# Side-chain replacements in a nanobody directed at a response regulator

A binder for this site on a Hyphomicrobiales DNA-binding response regulator faced a mixed chemical problem. It had to cover strands bearing nonpolar side chains, with arginines nearby, and also meet a long loop rich in proline, glycine and small polar residues. Burying nonpolar surface is generally favorable, but polar groups stripped of water need new partners.

Target sequence: MDEPSGGARILVVVPDAPIRQSLRFVLEAEGYGVLSLDQLPSPTTPGPGNDAGFDCAVVDEDTIASLPGGWQRLRSSGLPLILLVDRLGDGAVDGVRSVQKPLLGSALIEAVRISLRDRDHRPNGAAT

Starting nanobody (VHH) sequence: EVQLVESGGGLVQAGGSLRLSCVASGITSDNYLIAWYRQPPGNERDWVATIYDDSTFYADSVKGRFTVSRDNAKNTLYLQMNSLEPEDTATYYCWDYWDDIWGQGTLVTVSS

The predicted pose of the binder on its target:
């Protein structure tokens, strides 16, 4: 899957360059458009569509400690989020699926597919 | 402080081409995430394209017709718009994601 068009657009925020490049490769092979960053973005403006055109975000938990306000604004944007964690289950974030590093292949792809599907099929009013 | 100034808008016939510029000043890093949005008359702003480093994304409605690029020496981003349609009529804005700053916009009118 190396078609450049038609797929969902995934934001990847991962400080470690080898992991970031591996995620880009895996996601692009599935047909997703990928933009990868090494740090969380600044707070976005209020309003619809201020997600720079992304459909889902994959965020390394290590970036949250450095800018917790950016994480909270990303959570409130309505964008489906997947959190990459070193250890599953320690402090689950409600409404946010976790994938354990370094097991980032098919588990990540499944998490992305489910997150995009769940946004489309579930009432949004219970999660904030 | 970051400031963004769009230019290059105007009146163009359907099927024509136009290149918009976004001059950025006060940028705090070599790679900045800029998005182009457009606001058709009487409607909400719609995302058009995003550029960061060498990565670019496009809305489906413009894919294959619009190209975003940058010239770091001039701190300028470009939106090349080809095969313009009347539905592309809008005020076009650039937006700096990192600093949450919008430009003032440049109007593009595509006549049929």
């Amino acid at each position: 899957m190396d078609e450049p068009s038609g797929g969902a657009r995934i934001l990847v925020v991962v400080p470690d360059a080898p992991i970031r490049q591996s995620l880009r490769f895996v996601l692009e092979a599935e047909g997703y458009g990928v933009l990868s960053l090494d740090q969380l973005p600044s707070p976005t403006t209020p309003g619809p569509g201020n997600d720079a055109g992304f459909d889902c975000a994959v965020v390394d938990e290590d970036t949250i400690a450095s800018l917790p306000g950016g994480w909270q604004r990303l959570r409130s944007s309505g964008l489906p989020l997947i959190l990459l964690v070193d250890r599953l289950g320690d402090g689950a974030v409600d409404g946010v699926r976790s994938v354990q590093k370094p097991l980032l292949g098919s588990a990540l792809i499944e998490a992305v597919r489910i997150s995009l599907r769940d946004r489309d099929h579930r009432p949004n009013g219970a999660a904030t | 402080e970051v400031q963004l100034v769009e230019s290059g808008g105007g009146l163009v016939q359907a099927g024509g081409s136009l290149r918009l510029s976004c001059v950025a000043s006060g940028i705090t890093s070599d790679n900045y995430l800029i998005a182009w949005y457009r606001q058709p008359p009487g409607n909400e702003r719609d995302w058009v394209a995003t550029i960061y480093d060498d990565s670019t994304f496009y809305a489906d409605s413009v894919k294959g017709r619009f190209t975003v690029s940058r010239d770091n020496a001039k701190n300028t981003l470009y939106l090349q718009m080809n095969s313009l349609e009347p539905e592309d009529t809008a005020t076009y804005y650039c937006w700096d994601y990192w600093d949450d700053i919008w430009g003032q916009g440049t109007l593009v009118t595509v006549s049929s």

All structures were computed models of the complex, and all outcomes were predictions drawn from them rather than measurements. Numbering ran sequentially along each chain, without an antibody scheme. Each design was made from, and compared with, the best one so far, called the baseline.

## 1. Y97I

For Y97I in CDR3, the predicted outcome was a loss of affinity. The binder's Tyr97 had rested against target Pro41, whereas the isoleucine design could not be placed reliably. Aromatic rings pack well against proline, which a branched aliphatic chain may have imitated poorly. Tyrosine was kept.

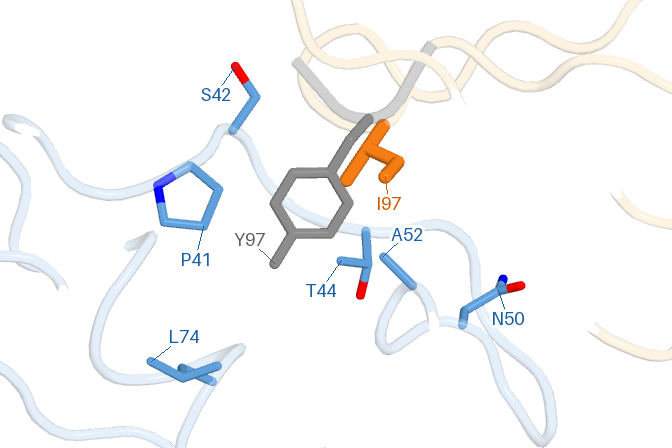
Y97I overlaid on the earlier pose near target Pro41 and Ala52, with the old side chain gray, the new one orange and target residues blue. Throughout, dashed lines are the polar contacts of just the one model drawn; a bond that most other predictions lack is treated as absent in the text.

## 2. T50V

Adding T50V to CDR2 was expected to make binding weaker. The binder's Thr50 had hydrogen-bonded to the backbone of target Ala52, and valine gave no trustworthy complex. Because valine has nearly the shape of threonine, the missing hydroxyl was the likely cause. The baseline stood.

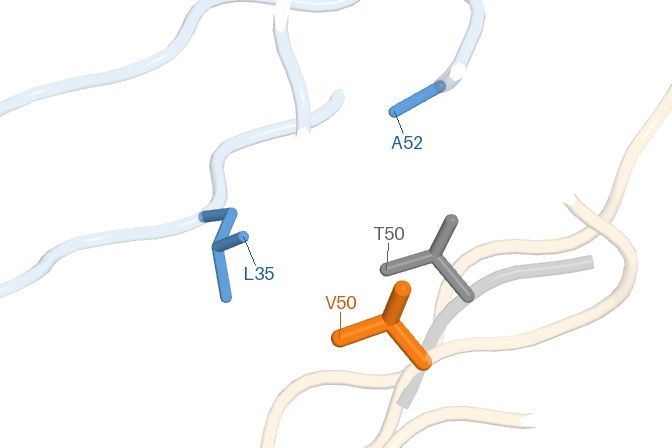
T50V beside target Leu35 and Ala52.

## 3. F57R

When F57R was put into CDR2, predicted affinity fell. The binder's Phe57 had lain across target Arg9, Gly33, Val34, Leu35 and Phe54. The arginine design had no dependable binding geometry, plausibly because it brought positive charge to a largely nonpolar patch beside another arginine. It was discarded.

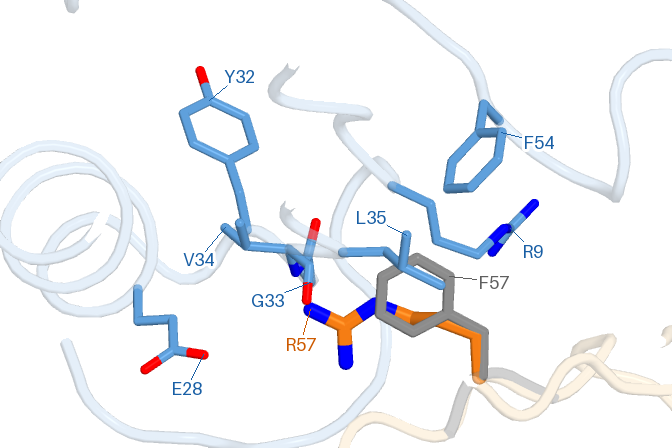
F57R overlaid on the earlier pose, with target Arg9, Leu35 and Phe54.

## 4. S55D

For S55D in CDR2, the prediction was a gain of affinity. The binder's Ser55 had hydrogen-bonded to Arg24 on a target helix. Aspartate turned this into a salt bridge while still touching target Leu35, so charge complementarity probably explained the gain. This design became the baseline.

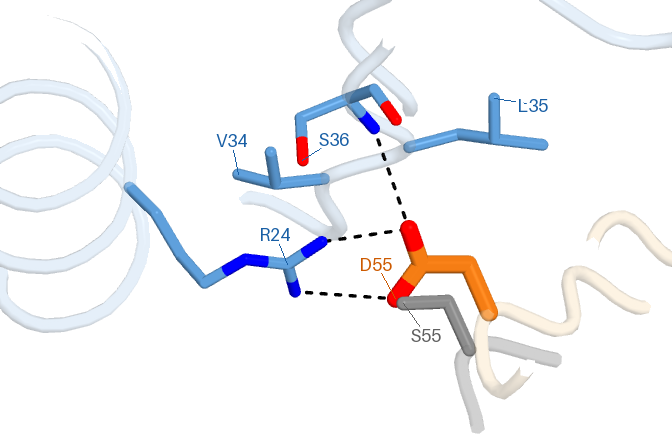
S55D with target Arg24 and Leu35.

## 5. T50R

Adding T50R was predicted to make binding far weaker. The replacement removed the threonine that bonded to the backbone of target Ala52, and no reliable complex emerged. Arginine can donate hydrogen bonds, but was probably too long to stand in for a small hydroxyl-bearing residue. Threonine stayed.

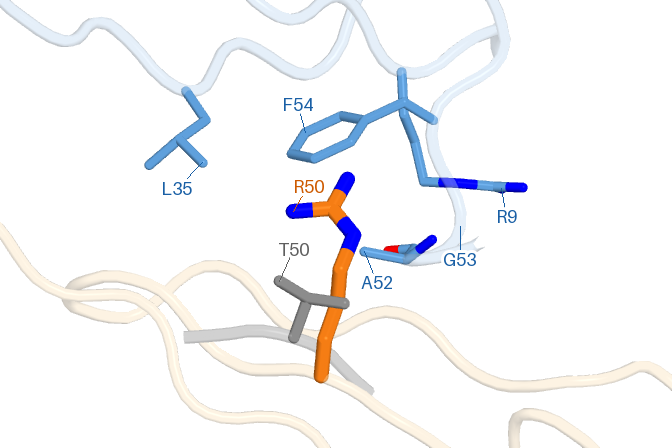
T50R near target Arg9, Ala52 and Phe54.

## 6. F57Y

With F57Y in the binder, computed affinity fell sharply. Phenylalanine had fitted the patch around target Val34, Leu35 and Phe54, but the tyrosine design's placement was uncertain. The only addition was a hydroxyl, which may have lacked room or a hydrogen-bonding partner. The replacement was dropped.

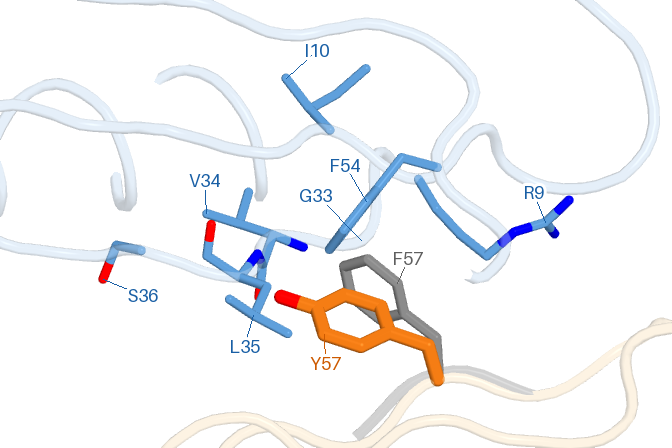
F57Y overlaid on the earlier pose, with target Gly33, Val34 and Phe54.

## 7. F57M

The predicted outcome of F57M was a loss of affinity. Methionine reached the same target residues as phenylalanine, so the contacts alone did not explain the result. A flexible chain may have filled the patch less completely than a rigid, flat ring. The baseline kept Phe57.

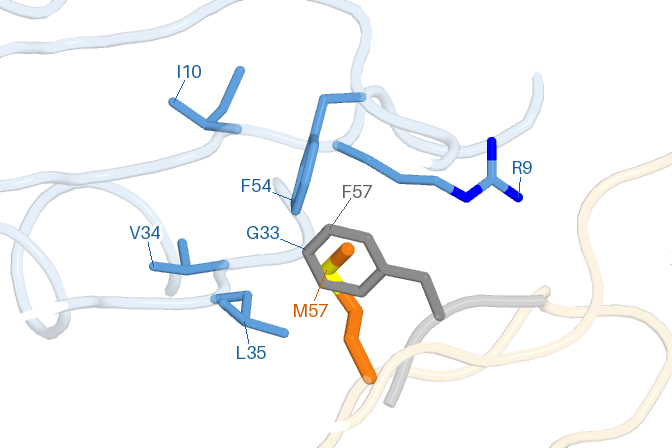
F57M against target Arg9, Val34, Leu35 and Phe54.

## 8. W98F

Adding W98F to CDR3 was expected to leave binding about the same. In the baseline, Trp98 touched target Pro41, Gly70, Arg73 and Leu74. The smaller phenylalanine kept Pro41 and exchanged the others for target Leu37, apparently an even trade. It was not carried forward.

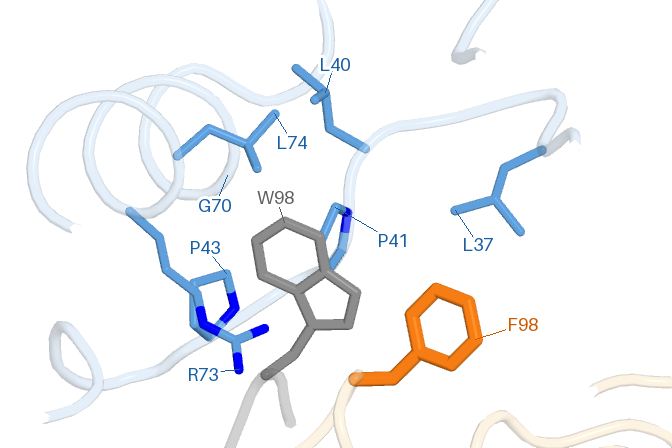
W98F among target Leu37, Pro41, Arg73 and Leu74.

## 9. F57N

When F57N was introduced, predicted affinity dropped steeply. The ring that had covered the target's strands and Phe54 gave way to a short polar amide, and the binder found no convincing position. Asparagine presumably supplied little nonpolar surface and was costly to remove from water. The baseline was unchanged.

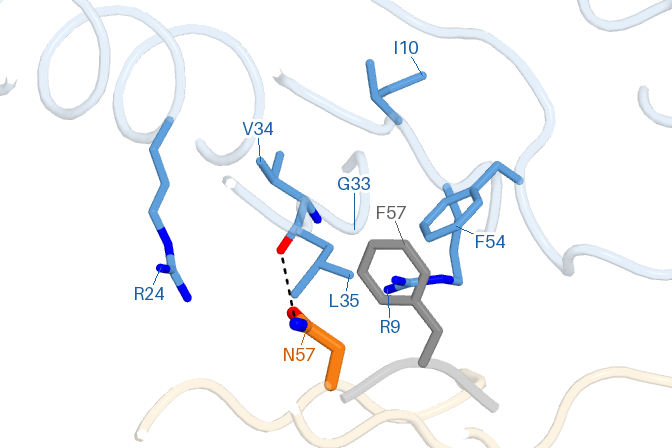
F57N near target Arg9, Leu35 and Phe54.

## 10. Y52H

For Y52H in CDR2, the predicted outcome was a large gain of affinity. Histidine lay against target Leu35 and Leu37, just as tyrosine had. The difference appeared in CDR1, where the binder's Asn31 gained contact with target Leu37 and Gln39 and a hydrogen bond to the backbone of target Asp38. The smaller ring may have let that neighboring loop settle closer. Y52H joined S55D in the baseline.

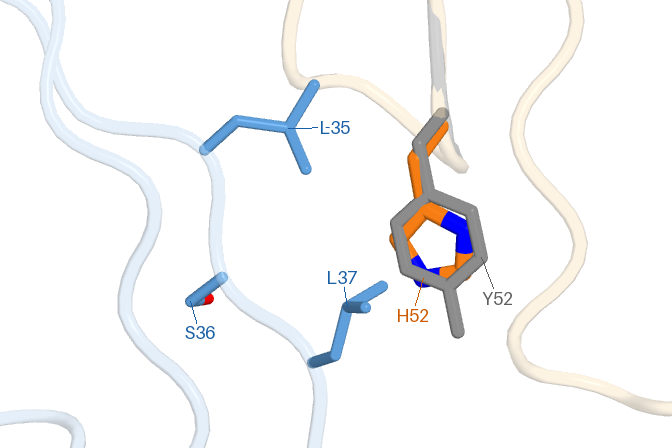
Y52H beside target Leu35, Ser36 and Leu37.

## 11. Y97K

Adding Y97K was expected to make binding much weaker. The binder's Tyr97 now sat against target Ala52, Arg73 and Leu74, with its backbone hydrogen-bonded to that arginine. The lysine design could not be positioned with confidence. As with isoleucine, losing the ring probably cost packing, and positive charge near target Arg73 may have added repulsion. Tyrosine remained.

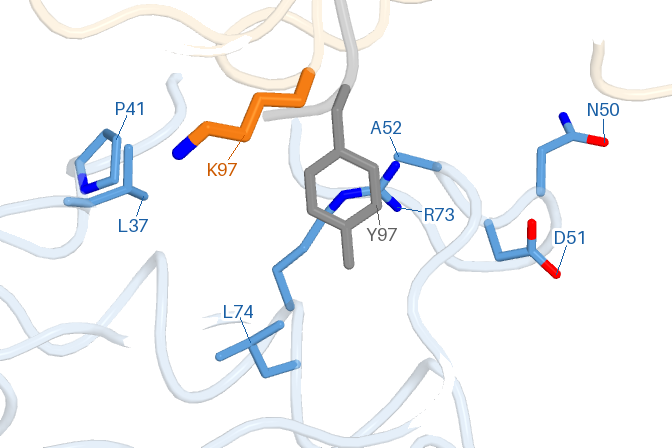
Y97K overlaid on the earlier pose, with target Ala52, Arg73 and Leu74.

## 12. D99L

When D99L was put into CDR3, modelled affinity fell sharply. The binder's Asp99 had hydrogen-bonded to both the backbone and side chain of target Thr44, which leucine only grazed. The binder's Asn31 also lost its recently gained contacts. A side chain unable to hydrogen-bond seemed to loosen the interface beyond its own position, and the design was set aside.

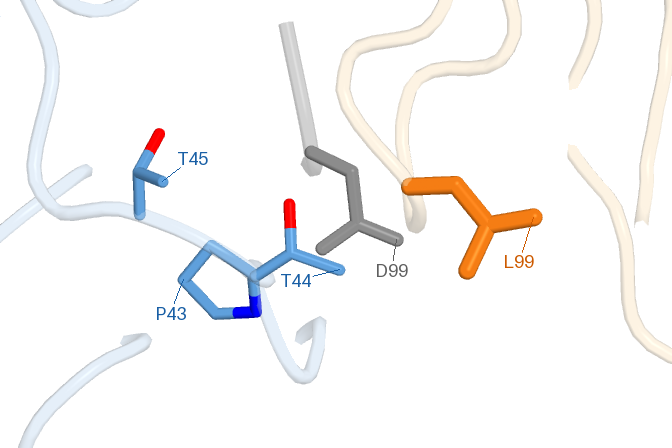
D99L beside target Pro43, Thr44 and Thr45.

## 13. N31D

For N31D in CDR1, the prediction was a loss of affinity. Asparagine had touched target Leu37, Gln39 and Pro41 and hydrogen-bonded to the backbone and side chain of target Asp38. Aspartate lacks the amide donor and put a negative charge near that carboxylate, probably turning attraction into repulsion. The baseline retained Asn31.

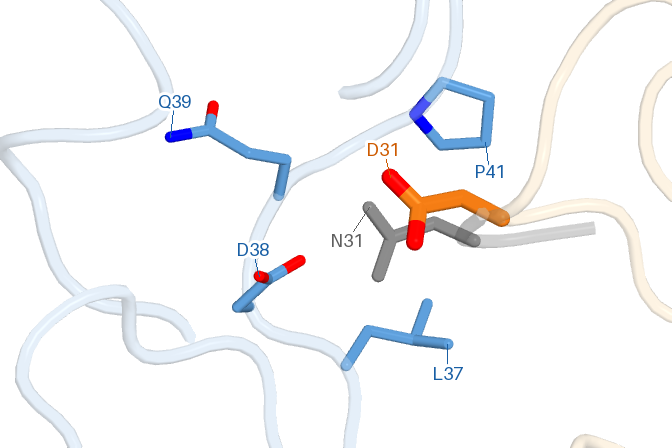
N31D with target Leu37, Asp38 and Gln39.

## 14. W98F

Adding W98F, this time to a baseline carrying His52, was predicted to make binding tighter. Tryptophan had contacted target Leu37, Leu40, Pro41, Gly70, Arg73 and Leu74. Phenylalanine met target Leu37, Gln39 and Pro41, while its backbone hydrogen-bonded to target Ser42 and Arg73.

Elsewhere, the binder's Ala35 reached target Ala52 and its framework Tyr37 bonded to the backbone of target Gly49 and Ala52, although its Asn31 gave up packing and its bond to the target backbone. The smaller ring may have allowed a seating with better backbone hydrogen bonding. Since the same replacement had been neutral before Y52H, its benefit appeared to depend on context. This design became the baseline.

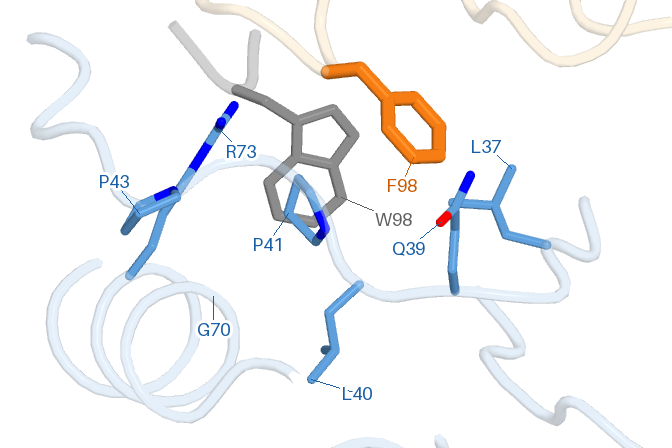
W98F among target Leu37, Gln39, Pro41 and Arg73.

## 15. D100V

With D100V in CDR3, predicted affinity fell steeply. The binder's Asp100 had hydrogen-bonded to target Thr44 and rested against it and Pro46. Valine made only a bond from its backbone to target Thr45. The binder's Leu33 also lost target Leu37, and its Tyr37 lost bonds to the backbone of target Gly49 and Asp51. The aspartate had probably helped anchor the target loop, and it was kept.

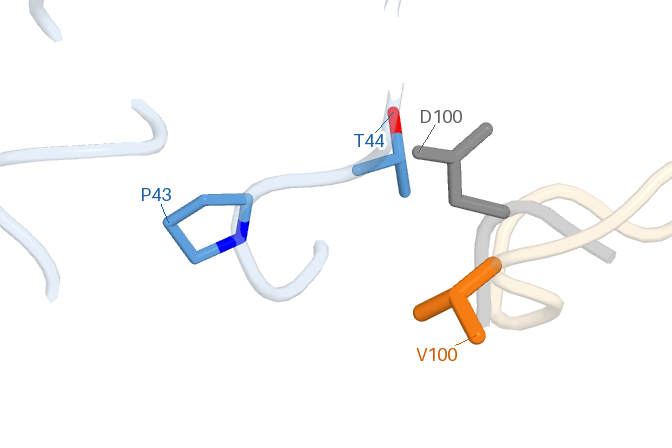
D100V near target Pro43 and Thr44, with the old binder overlaid on the new pose.

## 16. F98V

For F98V, the predicted outcome was essentially no change in affinity. Valine kept contact with target Leu37 and the backbone-mediated bonds to target Ser42 and Arg73, but no longer touched Gln39 or Pro41. Elsewhere in the binder, Tyr97 reached target Leu11, Leu33 lost target Leu37, and Asp55 came near the like charge of target Glu28. Backbone bonding may therefore have mattered more here than an aromatic ring. The baseline kept phenylalanine.

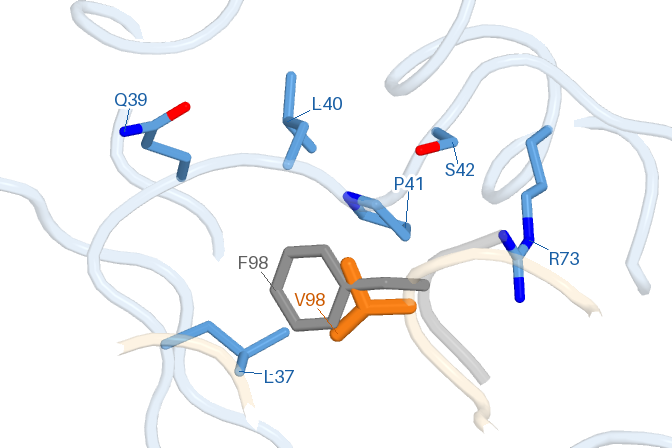
F98V with target Leu37, Pro41, Ser42 and Arg73.

## What the target asked of a binder

The best design combined S55D, Y52H and W98F. Its interface was modelled with confidence, and it was predicted to bind far better than the starting nanobody.

Final sequence: EVQLVESGGGLVQAGGSLRLSCVASGITSDNYLIAWYRQPPGNERDWVATIHDDDTFYADSVKGRFTVSRDNAKNTLYLQMNSLEPEDTATYYCWDYFDDIWGQGTLVTVSS

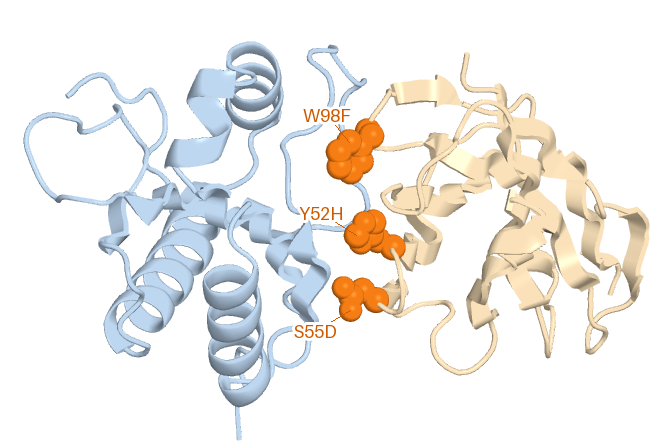
The whole final complex, with the target pale blue, the binder pale orange and the side chains from Y52H, S55D and W98F as orange spheres.

In CDR2, the predictions favored phenylalanine at position 57, over the target's strands, and threonine at 50, bonded to the backbone of target Ala52. They also favored aspartate at 55, opposite target Arg24, and histidine over tyrosine at 52. In CDR3 they favored tyrosine at 97 and hydrogen-bonding aspartates at 99 and 100, which finally engaged target Ser42 and Thr44. Once the binder carried His52, phenylalanine outperformed tryptophan at 98, and valine served about as well as phenylalanine. In CDR1, a neutral amide suited position 31. The binder's Leu33, Ala35, Tyr37, Trp47, Trp95 and Trp102 also lined the interface, but were never varied.

The predictions argued against placing like charges near target Arg9, Arg73 or Asp38, and against trading the hydrogen-bonding side chains at binder positions 50, 99 and 100 for nonpolar ones. They also disfavored a long, charged residue at 50 and every substitute tried for the binder's Phe57, even one as similar as tyrosine.